Student: The target is a YcfA-like protein, with this sequence: MGSKYPVLTPEEIIKLLEKFGFEKVSQKGSHVKYKKIGNPSRIVIIPMHKEIAKGTFKSILEQASIKLDDFLAQL

The starting minibinder is: MSKEELIKELKRYIKEIEKAKNFKEAKNTIKEGAQFAIENLPEWADWFELTATGKALKFYDDEKEKELYRKFVLPLLKDALKDVENQ

The two are predicted to dock like this:
């Protein structure tokens, strides 16, 4: 398993985000918003495309304030 | 700003982004369109701030994903336009 970003579906990313405490709060067209209540609260926007591109995945991790290694440990 | 002006500006940003060959050509228009939405469409502000401002824009330069902005930002702008049109 390399340190590179995997190609994941939005459903796979969402399942992992839910393990970090994120819940769906809204949807606008082809995008869904997930939120983790906290201090500060975190908001992540996920495009519901068939595959999540590497750049989009990086953006999601930054929005969530989750390190790649921590995220992948929950696979 | 009036509803008609909002629609006109959103359509302009969308057309310019659609005409772009790559992210380099689209980048400034994406930034401007996102800022326009943040300032004029309050219910959309965090959607655009998280996906299409300076922090997010660095991810669109990914060599393997040259069309990423078309899959992520362009549909978001189109959804915002549709939302305004339905108000």
């Amino acid at each position: 398993m390399g340190s590179k970003y995997p190609v994941l579906t939005p459903e796979e990313i969402i399942k992992l985000l839910e393990k970090f405490g994120f819940e769906k709060v809204s949807q606008k067209g082809s995008h869904v918003k997930y939120k983790k209540i906290g201090n500060p609260s975190r908001i992540v926007i996920i495009p519901m495309h068939k595959e999540i591109a590497k750049g989009t995945f990086k953006s999601i991790l930054e929005q969530a304030s989750i390190k790649l290694d921590d995220f992948l440990a929950q696979l | 700003m009036s509803k008609e002006e909002l629609i006109k500006e959103l359509k302009r940003y969308i057309k310019e982004i659609e005409k772009a060959k790559n992210f380099k050509e689209a980048k400034n228009t994406i930034k401007e369109g996102a800022q326009f939405a943040i300032e004029n469409l309050p219910e959309w502000a965090d959607w655009f701030e998280l996906t299409a401002t300076g922090k997010a824009l660095k991810f669109y330069d990914d060599e393997k994903e040259k069309e990423l902005y078309r899959k992520f930002v362009l549909p978001l702008l189109k959804d915002a336009l549709k939302d305004v049109e339905n108000q």

Tutor: Every structure and binding outcome here is a computer prediction, based on how a model rates the interface, and none is measured.

Student: What does p.Lys71Thr, in the binder's fifth helix, do?

Tutor: The calculation is about indifferent, so the starting design remains the running best. Lys71 makes a backbone hydrogen bond to target His49, whereas Thr71 makes one to target His31 and rests against Pro47 and Thr56. Binder Glu67 and Phe72 gain contacts while Leu50 and Phe59 lose some, so the effects may cancel.

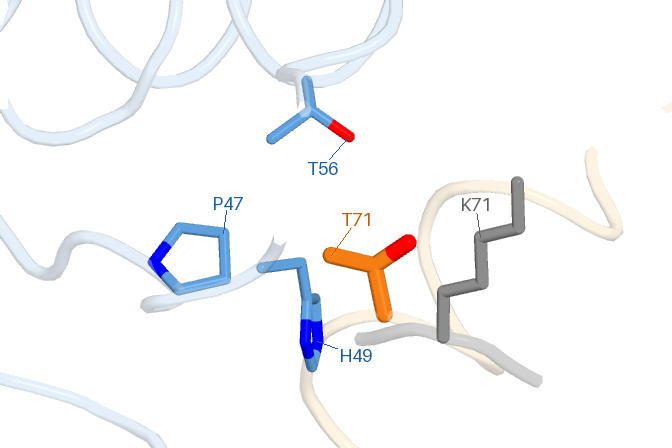
The p.Lys71Thr site, with the old side chain in gray, the new in orange, and target Pro47, His49 and Thr56 in blue. Each close-up shows one of several predicted models, with close polar atoms joined by dashes; the text goes by what most predictions agree on, which may be fewer bonds.

Student: And p.Leu76Glu, in the same helix?

Tutor: It is disfavored by the calculation. Leu76 lies against target His31, and with glutamate the model cannot place the binder reliably. A charged group probably substitutes poorly for that nonpolar contact.

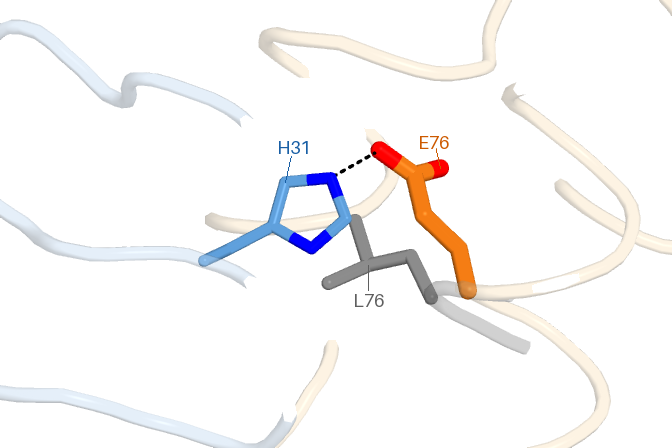
The p.Leu76Glu change beside target His31.

Student: What about p.Lys55Arg + p.Phe59Leu + p.Phe72Tyr + p.Leu76Glu?

Tutor: The calculation strongly disfavors it, and no dependable complex emerges. In the binder's fourth helix, Lys55 only grazes target Glu62, but Phe59 covers target Gly55, Lys58, Ser59 and Glu62. Binder Phe72 meets target His31, Pro47 and Thr56. Glu76 is already harmful alone, and the other changes cannot be judged separately.

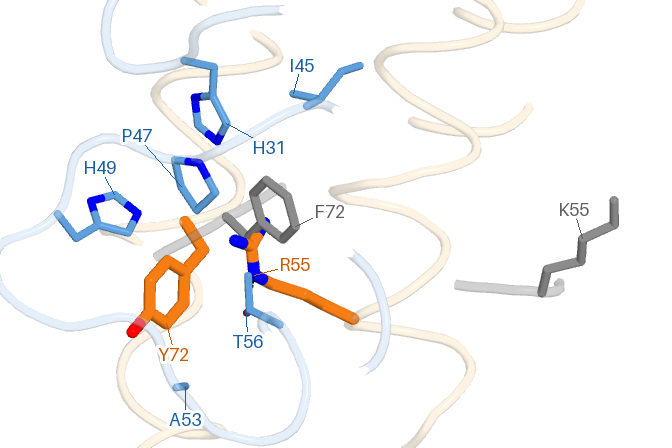
The p.Phe72Tyr and p.Lys55Arg changes, with target residues including His31, Pro47 and Thr56.

Student: How does p.Glu43Asp + p.Trp44Tyr + p.Leu50Lys + p.Phe72Met fare?

Tutor: It is heavily disfavored, leaving the binder's position uncertain. In the running best's third helix, Trp44 leans on target Lys28, which Glu43 just brushes, and Leu50 nestles against target Ile43, Ile45 and Gln63. Putting a charge beside two isoleucines may be costly, though this trial does not isolate it.

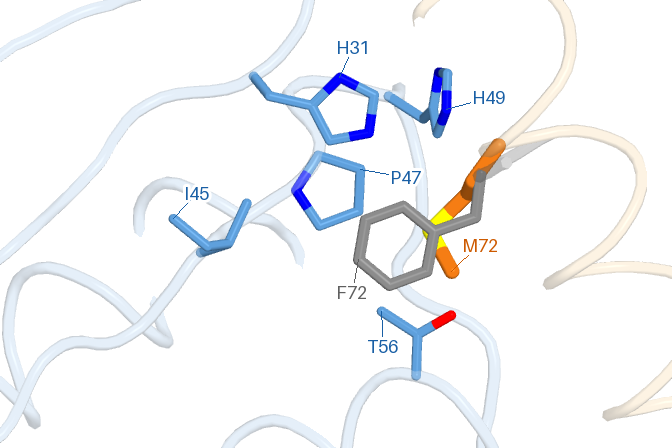
The p.Phe72Met change overlaid on the earlier pose, near target His31, Pro47 and Thr56.

Student: What happens with p.Asp46Trp, in the third helix?

Tutor: The calculation disfavors it. Asp46 forms a salt bridge with target Lys33, which a bulky, neutral tryptophan cannot replace. That is a plausible cause, but the variant has no trustworthy pose to inspect.

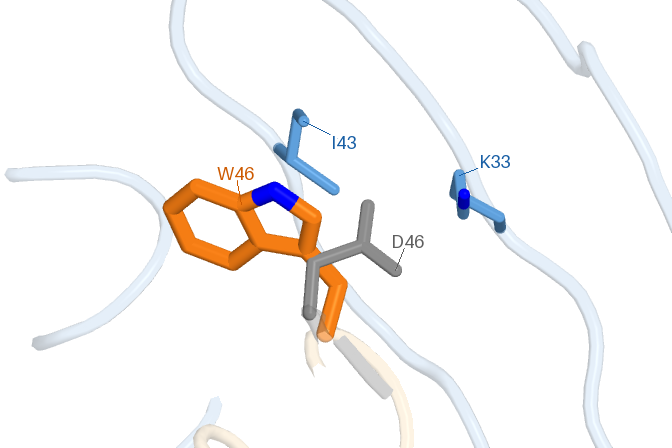
The p.Asp46Trp change beside target Lys33 and Ile43.

Student: And p.Pro75Ser, in the fifth helix?

Tutor: This is favored by the calculation and becomes the running best. Proline hardly reaches target Ser30, while serine hydrogen-bonds to target His31. In a binder loop, Tyr60 gains a hydrogen bond to the backbone of target Thr56, and Asp61 gains salt bridges to target Lys54 and Lys58. Removing proline may relax the helix and let the loop settle.

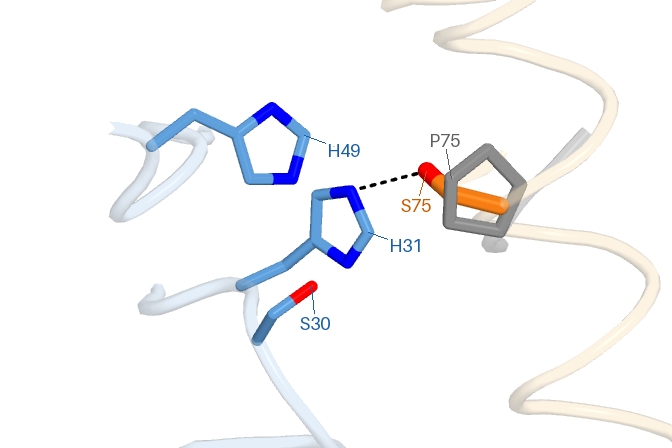
The p.Pro75Ser change with target Ser30, His31 and His49.

Student: With Ser75 in place, what does p.Glu43Ala + p.Leu50Met + p.Phe59Trp + p.Leu76Phe do?

Tutor: It is strongly disfavored, with no reliable placement. Alanine removes the salt bridge that Glu43 now makes with target Lys28. The other changes reshape three packing contacts, suggesting that staying hydrophobic may not suffice, but no single change can be blamed.

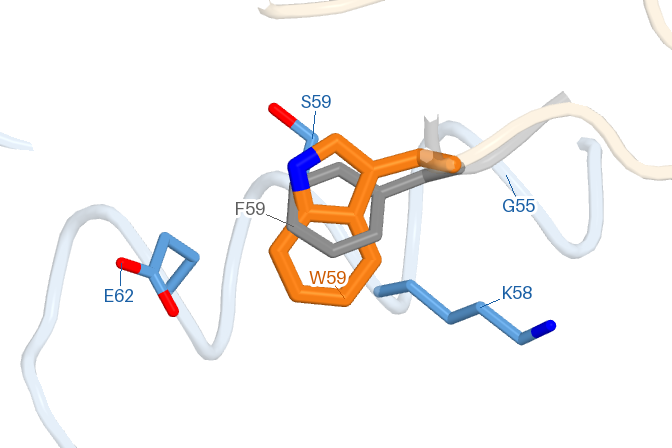
The p.Phe59Trp change overlaid on the earlier pose, with target Gly55, Lys58, Ser59 and Glu62.

Student: What about p.Glu65Ile, in the fifth helix?

Tutor: The calculation disfavors it by a wide margin. Glu65 lies along target Lys54 and hydrogen-bonds to the backbone of Lys54 and Gly55. Isoleucine's side chain cannot make those bonds, which may be why no convincing complex appears.

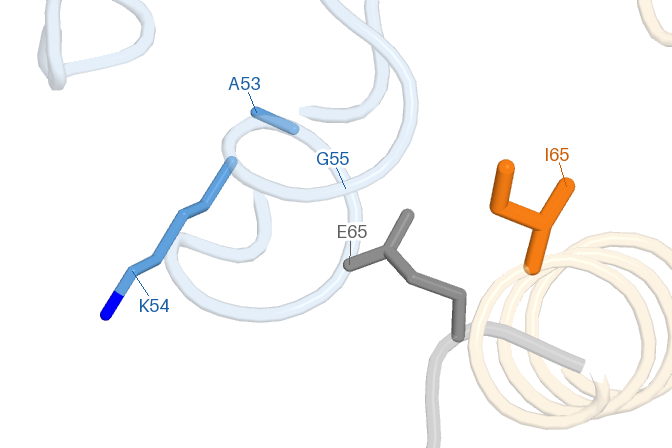
The p.Glu65Ile change near target Ala53, Lys54 and Gly55.

Student: And p.Glu43Asp + p.Leu50Arg + p.Phe72Leu + p.Leu76Arg?

Tutor: That set is also strongly disfavored, and its pose is unresolved. It shortens the acid paired with target Lys28, removes the ring lying on target His31 and Pro47, and puts charges in place of two packing leucines. Any of these could contribute.

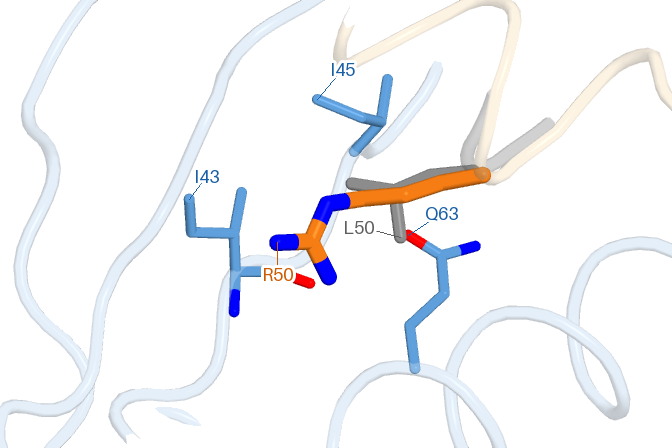
The p.Leu50Arg change overlaid on the earlier pose, with target Ile43, Ile45 and Gln63.

Student: How does p.Leu50Tyr do?

Tutor: It is disfavored by the calculation. Tyrosine still touches target Ile43 and Gln63 and adds a backbone hydrogen bond to Gln63, but loses Ile45. Leucine's fit against both isoleucines seems worth more than the extra bond.

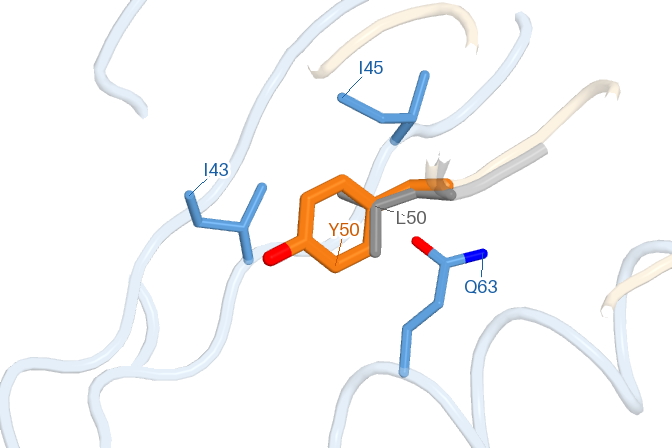
The p.Leu50Tyr change beside target Ile43, Ile45 and Gln63.

Student: What does p.Phe72Tyr do alone?

Tutor: The calculation favors it, so Tyr72 joins Ser75 in the running best. Phenylalanine sits on target His31 and Pro47. Tyrosine sits on Pro47, His49 and Ala53 and hydrogen-bonds to the target backbone at Glu51 and Ala53, so its hydroxyl plausibly helps. Elsewhere, binder Lys58 pairs with target Glu62, and binder Tyr60 and Glu65 reach Ala53, although Ser75 and Asp79 lose their bonds to target His31. The earlier group containing this change concealed its potential.

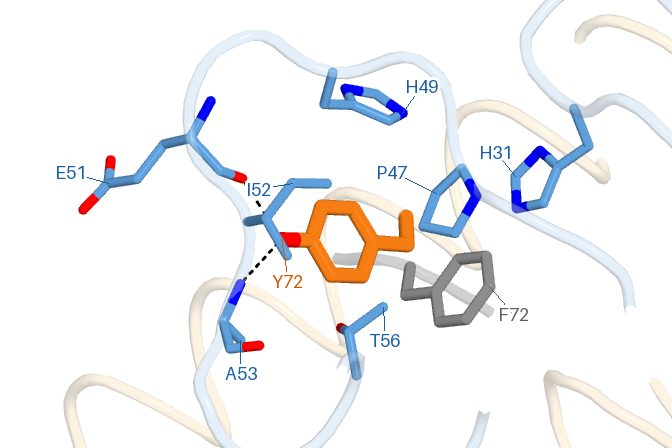
The p.Phe72Tyr change among target His31, Pro47, His49, Glu51 and Ala53.

Student: What about p.Asp46Glu + p.Trp47Tyr + p.Thr51Ser + p.Leu68Lys?

Tutor: This is strongly favored by the calculation, and all four changes enter the running best. Glu46 keeps the salt bridge to target Lys33, and its longer chain also lies against Lys33 and Ile43. Tyr47 covers less of the target's strands than tryptophan, but retains Lys28, His31, Lys33 and Ile45 and hydrogen-bonds to Ser26. Ser51 mostly withdraws from target Ile45, while Lys68 keeps target Ala53 but loses Glu51. Binder Tyr72 picks up target His31 and Thr56, and binder Glu43 regains its bridge to target Lys28. The third helix may fit the strands better, but the credit belongs to the set.

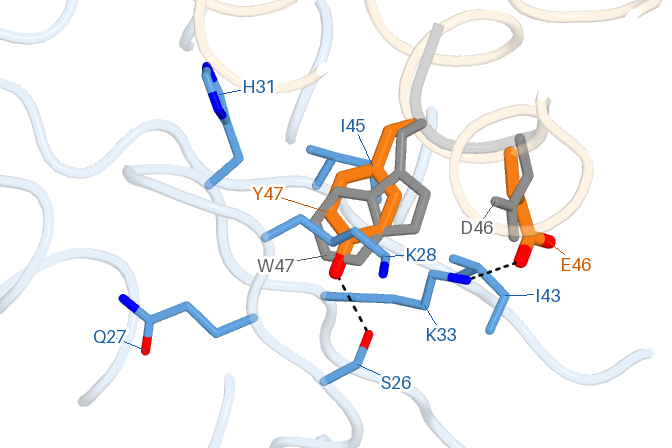
The p.Trp47Tyr and p.Asp46Glu changes, with target residues including Ser26, Lys28, Lys33 and Ile43.

Student: And p.Leu50Glu + p.Glu65Gln + p.Lys68Leu + p.Tyr72Met?

Tutor: The calculation disfavors the combination. Gln65 and Leu68 preserve their predecessors' contacts, but Glu50 keeps only target Ile45, and Met72 merely skims target His31 and His49. Binder Tyr47 gains bonds to the target backbone, while Ser75 and Asp79 lose their bonds to target His31, which are present again in the running best. Thinner packing at binder positions 50 and 72 is a reasonable suspect.

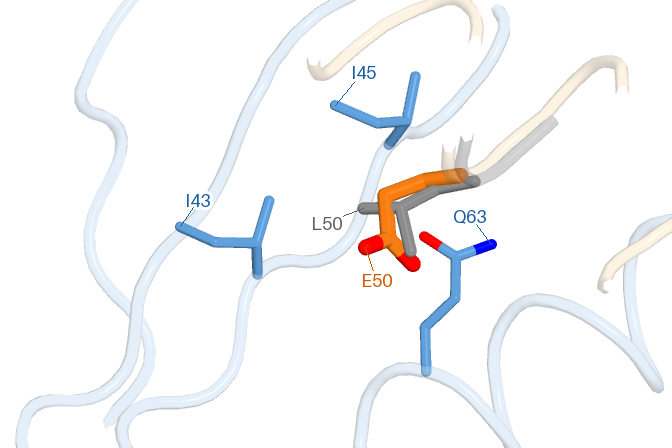
The p.Leu50Glu change beside target Ile43, Ile45 and Gln63.

Student: How does p.Leu76Asn fare?

Tutor: It is sharply disfavored, and the model finds no secure arrangement. Both a charged and a neutral polar replacement now do poorly alone, suggesting that target His31 needs leucine's nonpolar surface here.

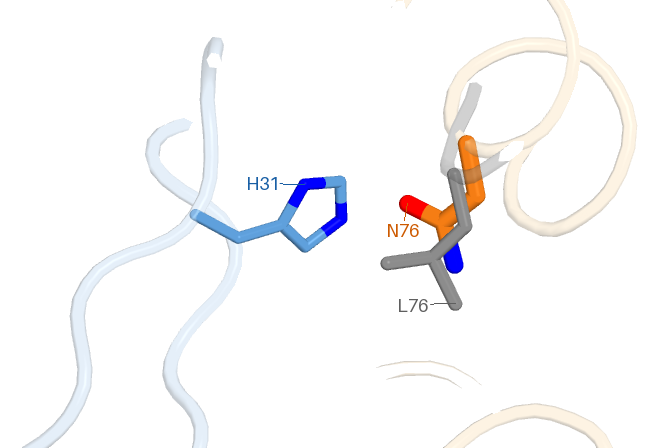
The p.Leu76Asn change next to target His31.

Student: What happens with p.Glu46Arg?

Tutor: The calculation strongly disfavors it. The salt bridge and packing with target Lys33 vanish, leaving only a glancing contact with Ile43. Arginine's positive charge probably repels that lysine.

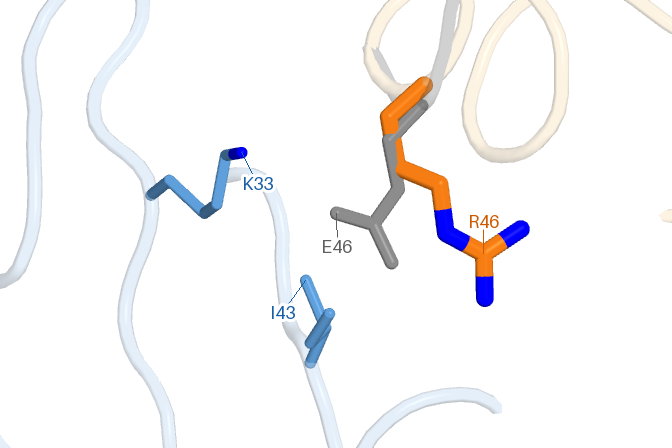
The p.Glu46Arg change with target Lys33 and Ile43.

Student: And p.Ser75Asn?

Tutor: It is disfavored. Serine's hydrogen bond to target His31 gives way to a faint contact with His49, and binder Asp79 loses its His31 bond too. New bonds from binder Tyr47 to the target backbone apparently do not compensate. A small hydroxyl seems to fit better than a larger amide.

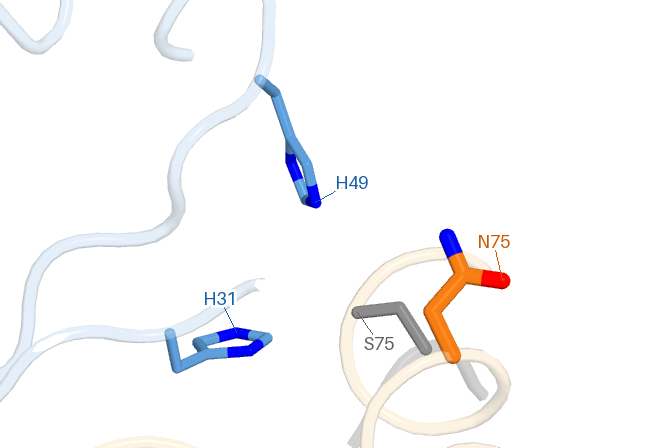
The p.Ser75Asn change near target His31 and His49.

Student: What does p.Glu43Asp + p.Glu46Gln + p.Glu65Asp + p.Lys68Gln do?

Tutor: It is heavily disfavored by the calculation. Asp43 scarcely reaches target Lys28, and Gln46 offers target Lys33 a hydrogen bond in place of a salt bridge. Asp65 gains a bridge to target Lys54 but loses the bond to Gly55's backbone, while Gln68 still meets target Ala53. Both reach and charge appear to matter, though their effects are mixed here.

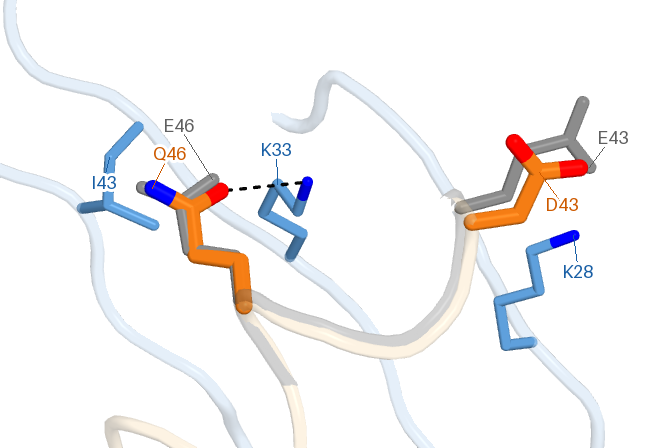
The p.Glu46Gln and p.Glu43Asp changes with target Lys28, Lys33 and Ile43.

Student: Which design is best overall?

Tutor: The one carrying p.Asp46Glu + p.Trp47Tyr + p.Thr51Ser + p.Leu68Lys + p.Phe72Tyr + p.Pro75Ser. The calculation strongly favors it over the start and predicts its interface with confidence. Its sequence is: MSKEELIKELKRYIKEIEKAKNFKEAKNTIKEGAQFAIENLPEWAEYFELSATGKALKFYDDEKEKEKYRKYVLSLLKDALKDVENQ

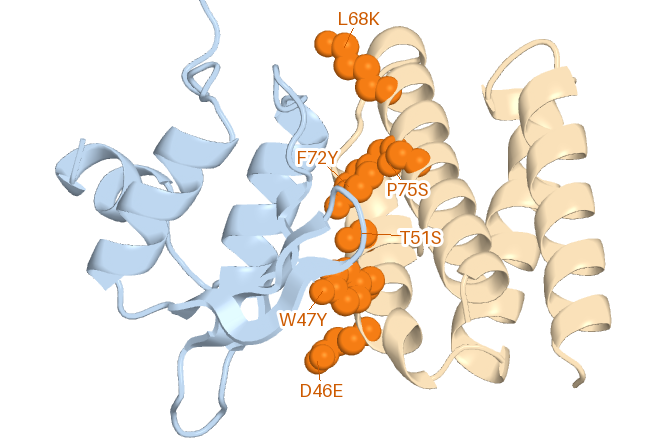
The whole final complex, with the target pale blue, the binder pale orange, and side chains that differ from the start as orange spheres.

Student: So what does this target want from a binder?

Tutor: Along the target's strands, the predictions favor long acidic side chains at binder positions 43 and 46, facing target Lys28 and Lys33, with an aromatic ring at 47 and leucine at 50 against target Ile43 and Ile45. Around target His31, they favor binder Tyr72, a small Ser75 and a nonpolar Leu76, supported by hydrogen bonds from Asp79. At the target helix, the favored design packs with Phe59 and Tyr60, pairs Asp61 with target Lys54 and Lys58, and bonds Glu65 to the backbone.

The predictions argue against tryptophan or a positive charge at binder position 46, tyrosine at 50, isoleucine at 65, proline or asparagine at 75, and polar residues at 76. Charges at 50, a shorter acid at 43 and loss of the ring at 72 also look unfavorable, although that evidence comes only from combined changes.